The target was a DUF3006 domain-containing protein from Eubacteriales: MNFTLHDDYIVIVTLPTDSKQIEMGIHQKNGSFATWEVADGNYQQTHYFSDRDSATEDLCSRTLDELRLKKQVQKKEQERGR

The starting binder was an antibody Fv: VH: QVQLVQSGAEVKKPGSSVKVSCKASGGTLKYYTVSWVRQAPGQGLEYLGEVFPFFDLANYNKKFKGRVTITADKSTSTAYMELSSLRSEDTAVYYCARKAVDPDLGLPDEEYWGQGTMVTVSS VL: DVVMTQSPLSLPVTLGQPASISCRSSQSLVDNPGNTALNWFQQRPGQSPRRLIYKASNRDSGVPDRFSGSGSGTDFTLKISRVEAEDVGVYYCMQDVSLIDTFGQGTKLEIK

Computed backbone of the complex, before any changes:
């Protein structure tokens, strides 16, 4: 199994959306967790956690926010045009 | 109870390589990091690097400039440290140590050390 | 590299008296979740190192309560409330905030 690294973290979960990937990593040294967004090779909005459950909740919440935004944009496009 | 048992003492010539093994008995290395630390006679402790077998990931102290290779065989619960291009300054006792990294697995926060392996480099 | 500086390097102590060892790091040892990645090790003559303290102040399993660790940021102390003959050895601080562990120079504790 090949794992991607970002900073000192091993990427263990990647959830794609149309505009960005939402990822969760585990720290190589201390076993803590972090989440972030990746778009066009740029890493942004890093959040740090001491436990997996908090990081998992954040990962899922950020992914859901992106999907909900997509639905809002699609609804506005349907209302404007055909 | 977990024990880390290291391979026996070695006498080596300058320019050669040495490979020291570290076998876990009564436990596993798969979900732990295994680090290697050395101690020259009368000197302090010096970190060489570590391996994380589950992720097949290793980190090395830059001081050794690629002379160190640290590996693990998950199926035999054995870690290895190989030091190449040996010099007299590499004469030391080499220790392995196992540490839990993932707090969510419920692993004890315990650290086990091997008995040490004397490596003597002389012409 | 994070530089770890211990003092004193030699510490003669009378049996039953307290001992104190200082360790200073070249940068903060606070990691991302907020723990302090500072460890203390004991090495008795002829033996492998043994972790005494992790995360600055937590005693490892089987370590007598006469050993205590304190400090934060960059300044740390290991204390032995009453030195016993079995405490003879070299004591090391070590940081694991970075991927590359670094140790202090060691403090040799002797009974005078």
């Amino acid at each position: 199994m090949n794992f991607t690294l970002h900073d000192d973290y091993i990427v263990i979960v990647t959830l794609p959306t149309d505009s960005k990937q939402i990822e969760m990593g585990i720290h190589q040294k201390n076993g803590s967790f972090a989440t972030w967004e990746v778009a066009d090779g740029n890493y942004q909005q890093t959040h740090y956690f001491s436990d997996r459950d908090s990081a998992t909740e954040d990962l899922c919440s950020r992914t859901l926010d992106e999907l909900r935004l997509k639905k809002q944009v699609q609804k506005k496009e349907q209302e404007r045009g055909r | 109870q977990v024990q880390l048992v290291q391979s026996g003492a070695e006498v080596k010539k300058p320019g050669s390589s040495v490979k020291v093994s570290c076998k876990a008995s009564g436990g596993t290395l798969k979900y732990y990091t295994v680090s290697w630390v050395r101690q020259a006679p009368g000197q302090g402790l010096e970190y060489l690097g570590e391996v994380f077998p589950f992720f097949d990931l290793a980190n090395y102290n830059k001081k050794f400039k690629g002379r160190v290779t640290i590996t693990a065989d998950k199926s035999t619960s054995t870690a290895y440290m190989e030091l190449s291009s040996l010099r007299s300054e590499d004469t030391a006792v080499y220790y392995c140590a196992r540490k839990a990294v993932d707090p969510d697995l419920g692993l004890p926060d315990e650290e086990y050390w091997g008995q040490g392996t004397m490596v003597t480099v002389s012409s | 590299d994070v530089v770890m500086t211990q003092s004193p390097l030699s510490l003669p102590v009378t049996l039953g008296q307290p001992a104190s060892i200082s360790c200073r790091s070249s940068q903060s040892l606070v990691d991302n979740p907020g723990n302090t990645a500072l460890n203390w090790f004991q090495q008795r003559p002829g033996q492998s190192p043994r972790r005494l303290i992790y995360k600055a102040s937590n005693r490892d399993s089987g370590v007598p309560d006469r050993f205590s660790g304190s400090g934060s940021g960059t300044d740390f102390t290991l204390k032995i409330s009453r030195v016993e003959a079995e405490d003879v050895g070299v004591y090391y601080c070590m940081q694991d905030v970075s991927l590359i562990d670094t140790f202090g120079q060691g403090t040799k504790l002797e009974i005078k």

The site combined a hydrophobic patch (target F3, L5, I10, I12 and I26) with a polar loop (Q28, K29 and N30) and further residues including D8, Y48 and R52. Binder residues are marked VH or VL, and numbering is sequential along each chain. All complexes were modeled, and all binding outcomes were predicted from them rather than measured.

The first mutant, VH L57V, shortened a CDR-H2 leucine that lay against target L5, I10 and Q28. Computed against the starting design, the initial template, it was flat for binding and was not kept. Valine lost Q28 but held both hydrophobic partners, while VL P33 gained target N30, apparently an even trade.

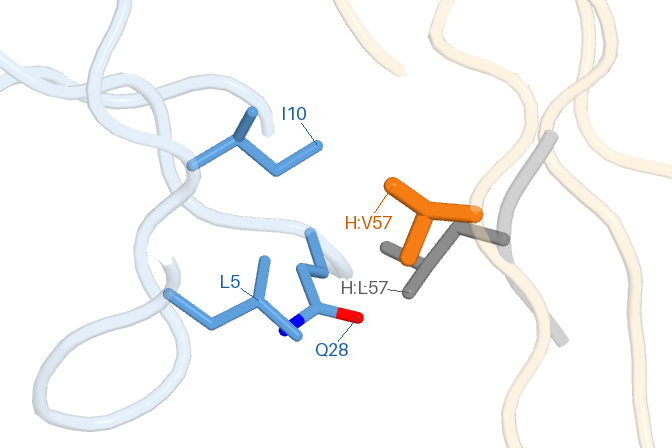
VH L57V beside target L5, I10 and Q28, with the old side chain gray, the new one orange and target residues blue. Here and below, any dashes link polar atoms that lie close in one sampled model; only those that persist from model to model count as bonds in the text.

VH F55W enlarged the ring covering target F3, I10, I12 and I26, while VH P103N replaced a proline resting on target G31. For this binder, the pair was predicted to hinder binding severely. No reliable complex emerged. Tryptophan may have crowded the patch, or losing proline may have loosened CDR-H3.

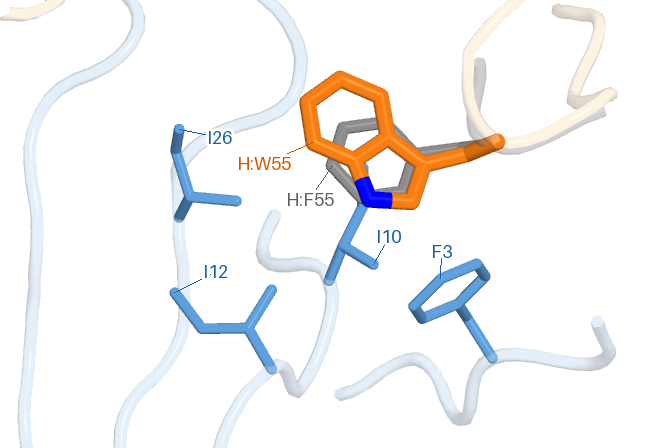
VH F55W, laid onto the template's pose, with target F3, I10, I12 and I26.

VH F52D put an acid in place of a CDR-H2 ring that only grazed target Q28. The predicted binding verdict was strongly unfavorable. The binder could not be placed with confidence, suggesting that the position needed nonpolar bulk despite its scant contact, perhaps to support the loop.

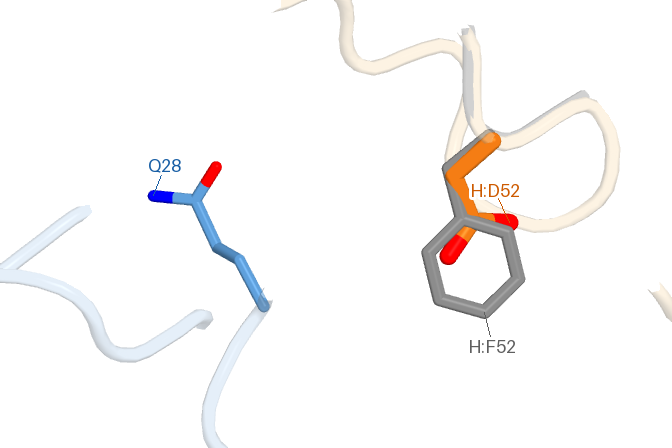
VH F52D, laid onto the template's pose, with target Q28.

VL D96Q and VL D101Q neutralized two CDR-L3 acids, the former brushing target K29 and the latter forming a salt bridge with it. The computed binding call was a large loss. The complex was left uncertain, probably because glutamine can hydrogen-bond to a lysine but cannot balance its charge.

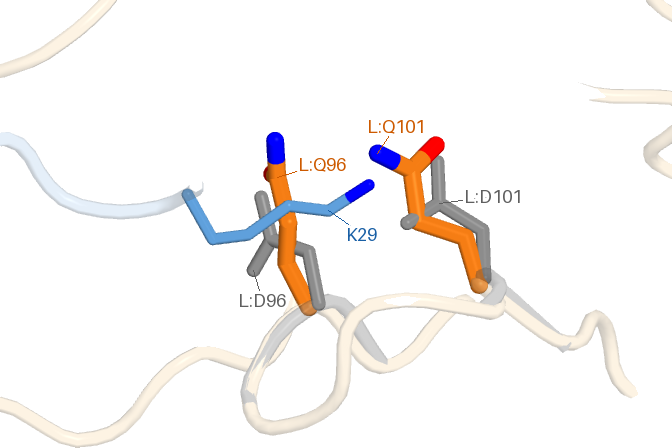
VL D96Q and VL D101Q, laid onto the template's pose, with target K29.

VH D102Q came with VL L99N. The aspartate had touched target I26 and paired with R52; the leucine had lain against target D8 and Q28, its backbone hydrogen-bonded to K29. Computed against the template, the mutant was negative for binding. No dependable contacts could be assigned, and either the lost charge or the lost leucine packing could have been responsible.

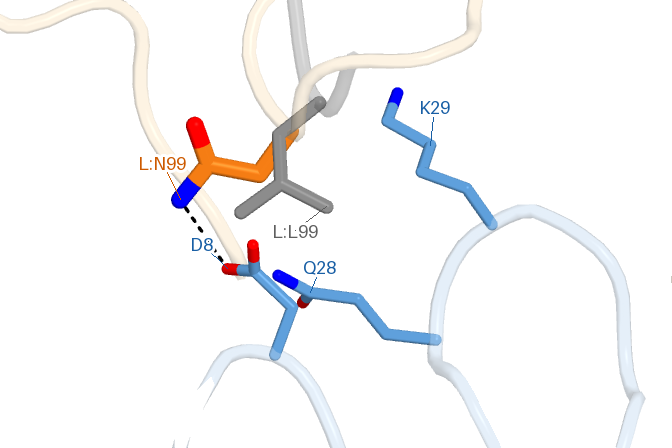
VL L99N with target D8, Q28 and K29.

VL N32Q lengthened a CDR-L1 residue that hydrogen-bonded to target Y9 and touched Y48, while VL L99Y replaced the leucine beside target D8 and Q28. Together they were predicted to hinder binding greatly. The model gave no trustworthy arrangement, and either larger side chain may have been hard to accommodate.

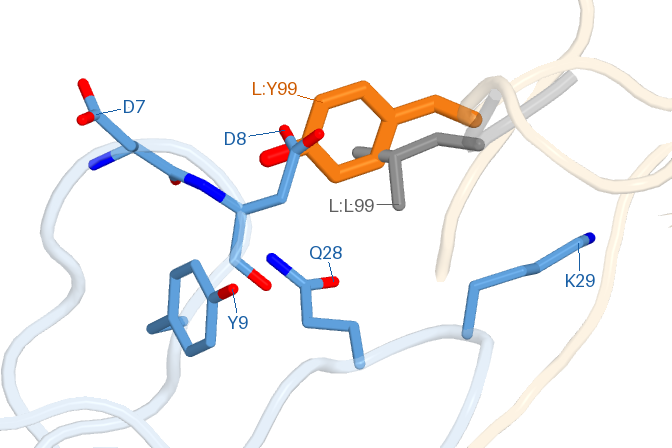
VL L99Y, laid onto the template's pose, with target D7, D8, Y9, Q28 and K29.

VL P33N removed a proline touching target S32, and VL L99E put an acid at the leucine's place beside target D8. For this pair, the predicted verdict was strongly unfavorable. With no credible complex to inspect, repulsion between the glutamate and D8 was only a plausible cause.

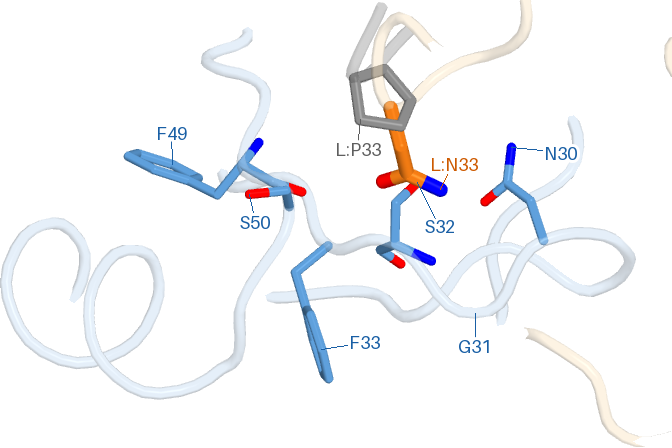
VL P33N, laid onto the template's pose, with target N30, G31, S32, F33, F49 and S50.

VL P33I exchanged the same proline on target S32 for isoleucine. The computed binding call was a gain, and this mutant became the template. Isoleucine kept S32 and reached target S50, while VH F52 settled against target I10. The branched hydrocarbon probably covered surface beyond the reach of the compact proline ring.

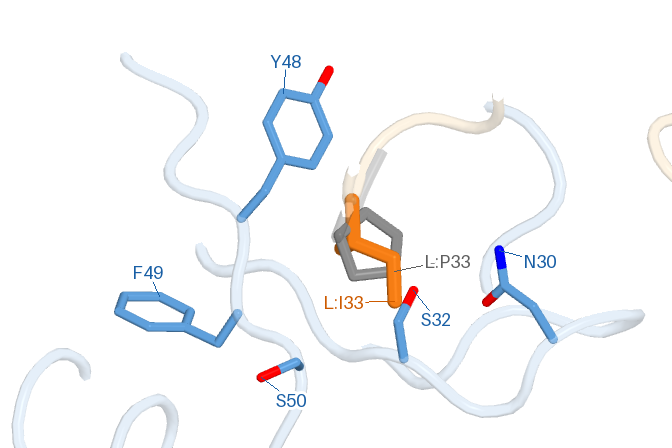
VL P33I with target N30, S32, Y48, F49 and S50.

VH P103L and VL D31N altered two neighbors of target N30, which the proline now skimmed and the aspartate hydrogen-bonded. Computed against the new template, the pair was flat for binding and was dropped. Leucine reached target I26, and VH E50 and VL D96 closed on target K29. However, the asparagine scarcely met N30, VH F52 left target I10, VH F55 left I26, and VH V101 lost a backbone hydrogen bond to target G31. Gains and losses seemed to cancel.

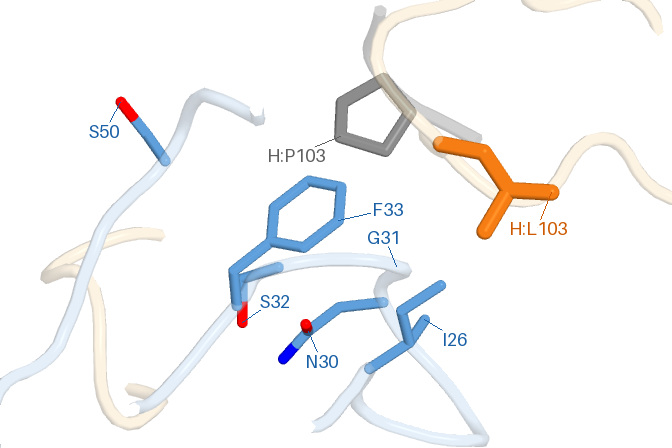
VH P103L with target I26, N30, G31, S32, F33 and S50.

VH F55M replaced the ring on the hydrophobic patch, and VH V101Q changed the residue whose backbone bonded to that of target G31. These edits were predicted to hinder binding severely. No clear binding geometry remained. Flexible methionine may have covered the patch less well than a flat ring, though the glutamine could also have contributed.

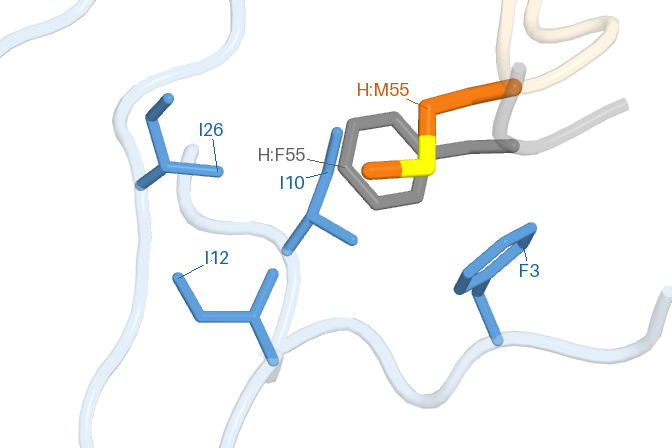
VH F55M with target F3, I10, I12 and I26.

VL N32G removed a side chain resting on target Y48. Here the predicted verdict was unfavorable. Glycine hardly reached Y48, and VH F52 lost target I10. Reduced packing on the tyrosine and a more flexible CDR-L1 were likely reasons.

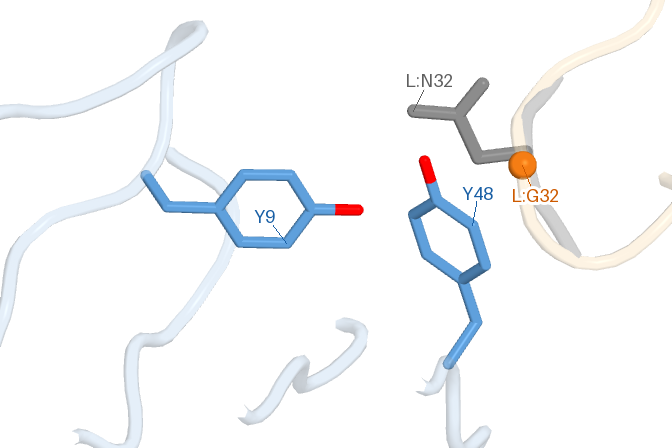
VL N32G with target Y9 and Y48.

VH F55V shrank the residue spanning the hydrophobic patch, while VL I33N put a polar group in place of the isoleucine on target S32 and S50. The computed call was a large loss. The complex could not be modeled reliably, possibly because nonpolar surface had been stripped from two places at once.

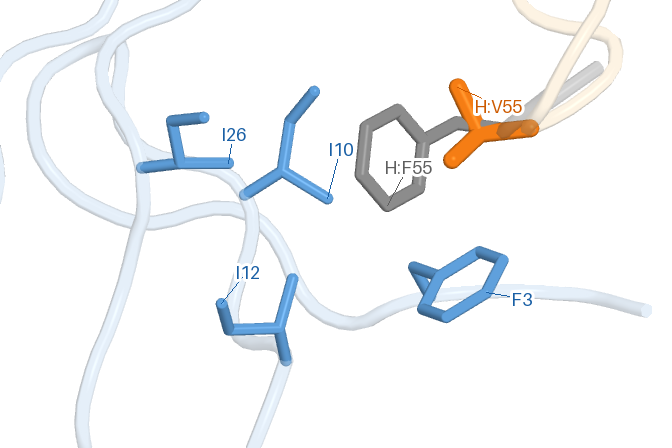
VH F55V, laid onto the template's pose, with target F3, I10, I12 and I26.

VH L57V, trimming the leucine on target L5, I10 and Q28, returned alongside VL N32E, at the asparagine on target Y48. Computed against the template, the pair was positive for binding, and both edits were carried forward. Valine kept L5 and I10, glutamate kept Y48, and VH E50 pressed against target K29. Yet the glutamate lay near the like charge of target D8, VH V101 lost its bond to target G31, and VH D102 lost its salt bridge to target R52. Valine's earlier neutrality, on a different template, pointed toward the glutamate, but the contacts did not readily explain the gain.

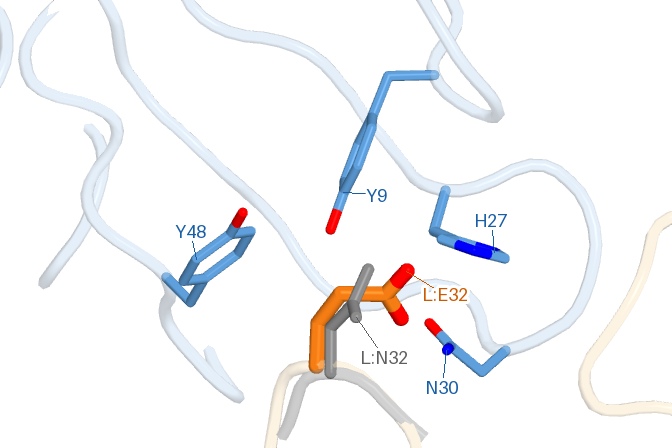
VL N32E with target Y9, H27, N30 and Y48.

VL L99K placed a positive charge where leucine now lay against target D8, Q28 and K29. For this binder, it was predicted to hinder binding greatly. Lysine formed a salt bridge with D8 and retained the backbone bond to K29, but gave up packing on Q28 and K29, and VH P103 left target G31. The charge pair apparently could not replace leucine's nonpolar fit.

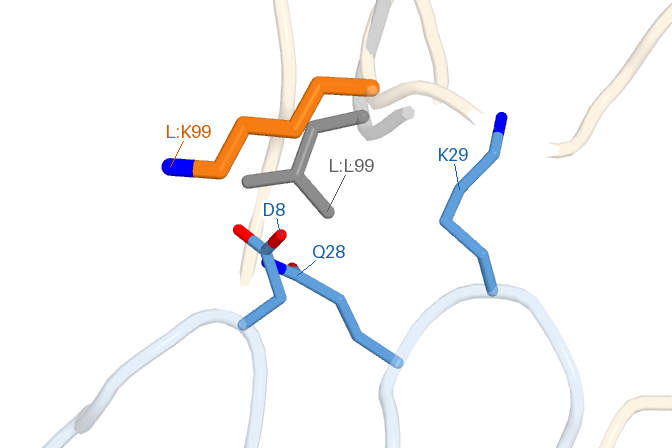
VL L99K with target D8, Q28 and K29.

VH F52I replaced the ring on target I10, and VH D102F replaced an aspartate that no longer had a steady partner. The predicted verdict was favorable, and both edits were kept. Isoleucine met target Q28, and phenylalanine covered target I26 and G31. VH V101 gained target K29 and N30, and VH D104 gained target F33, although VH P103 left G31. Trading an idle charge for a ring may have seated CDR-H3 better, but neither edit was tested alone.

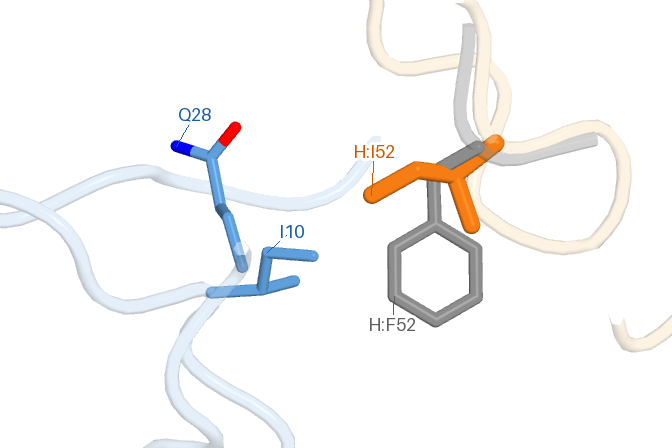
VH F52I with target I10 and Q28.

That mutant was the best overall and was predicted to bind far better than the start. It carried VH F52I, L57V and D102F with VL N32E and P33I: VH: QVQLVQSGAEVKKPGSSVKVSCKASGGTLKYYTVSWVRQAPGQGLEYLGEVIPFFDVANYNKKFKGRVTITADKSTSTAYMELSSLRSEDTAVYYCARKAVFPDLGLPDEEYWGQGTMVTVSS VL: DVVMTQSPLSLPVTLGQPASISCRSSQSLVDEIGNTALNWFQQRPGQSPRRLIYKASNRDSGVPDRFSGSGSGTDFTLKISRVEAEDVGVYYCMQDVSLIDTFGQGTKLEIK

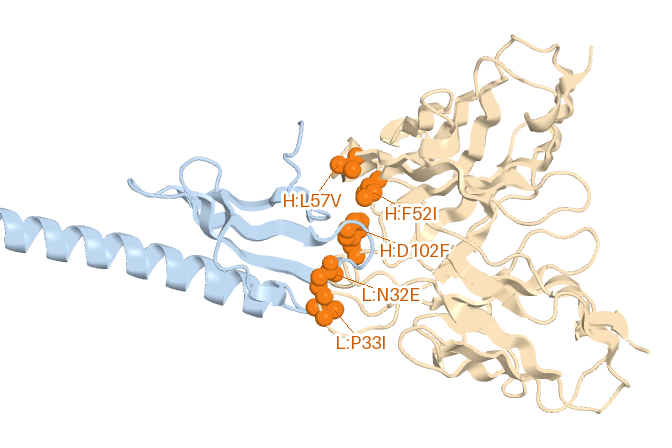
The whole final complex, with the target pale blue, the binder pale orange and side chains that differ from the start as orange spheres.

For this target, the predictions favored nonpolar cover for the hydrophobic patch: phenylalanine at VH 55, leucine or valine at VH 57, and phenylalanine at VH 102, introduced together with isoleucine at VH 52. They also favored leucine at VL 99 against the target's polar loop and isoleucine at VL 33 against target S32 and S50. Acids supplied most of the polar recognition in the final model. VH E50 and VL D101 paired with target K29, VH D104 paired with target R52, and VL D31 and E32 hydrogen-bonded to target N30, the glutamate also engaging target H27 and Y48.

The predictions disfavored aspartate at VH 52, glycine at VL 32 and lysine at VL 99. Less directly, through paired edits, they argued against replacing VH F55 or neutralizing the VL acids beside target K29.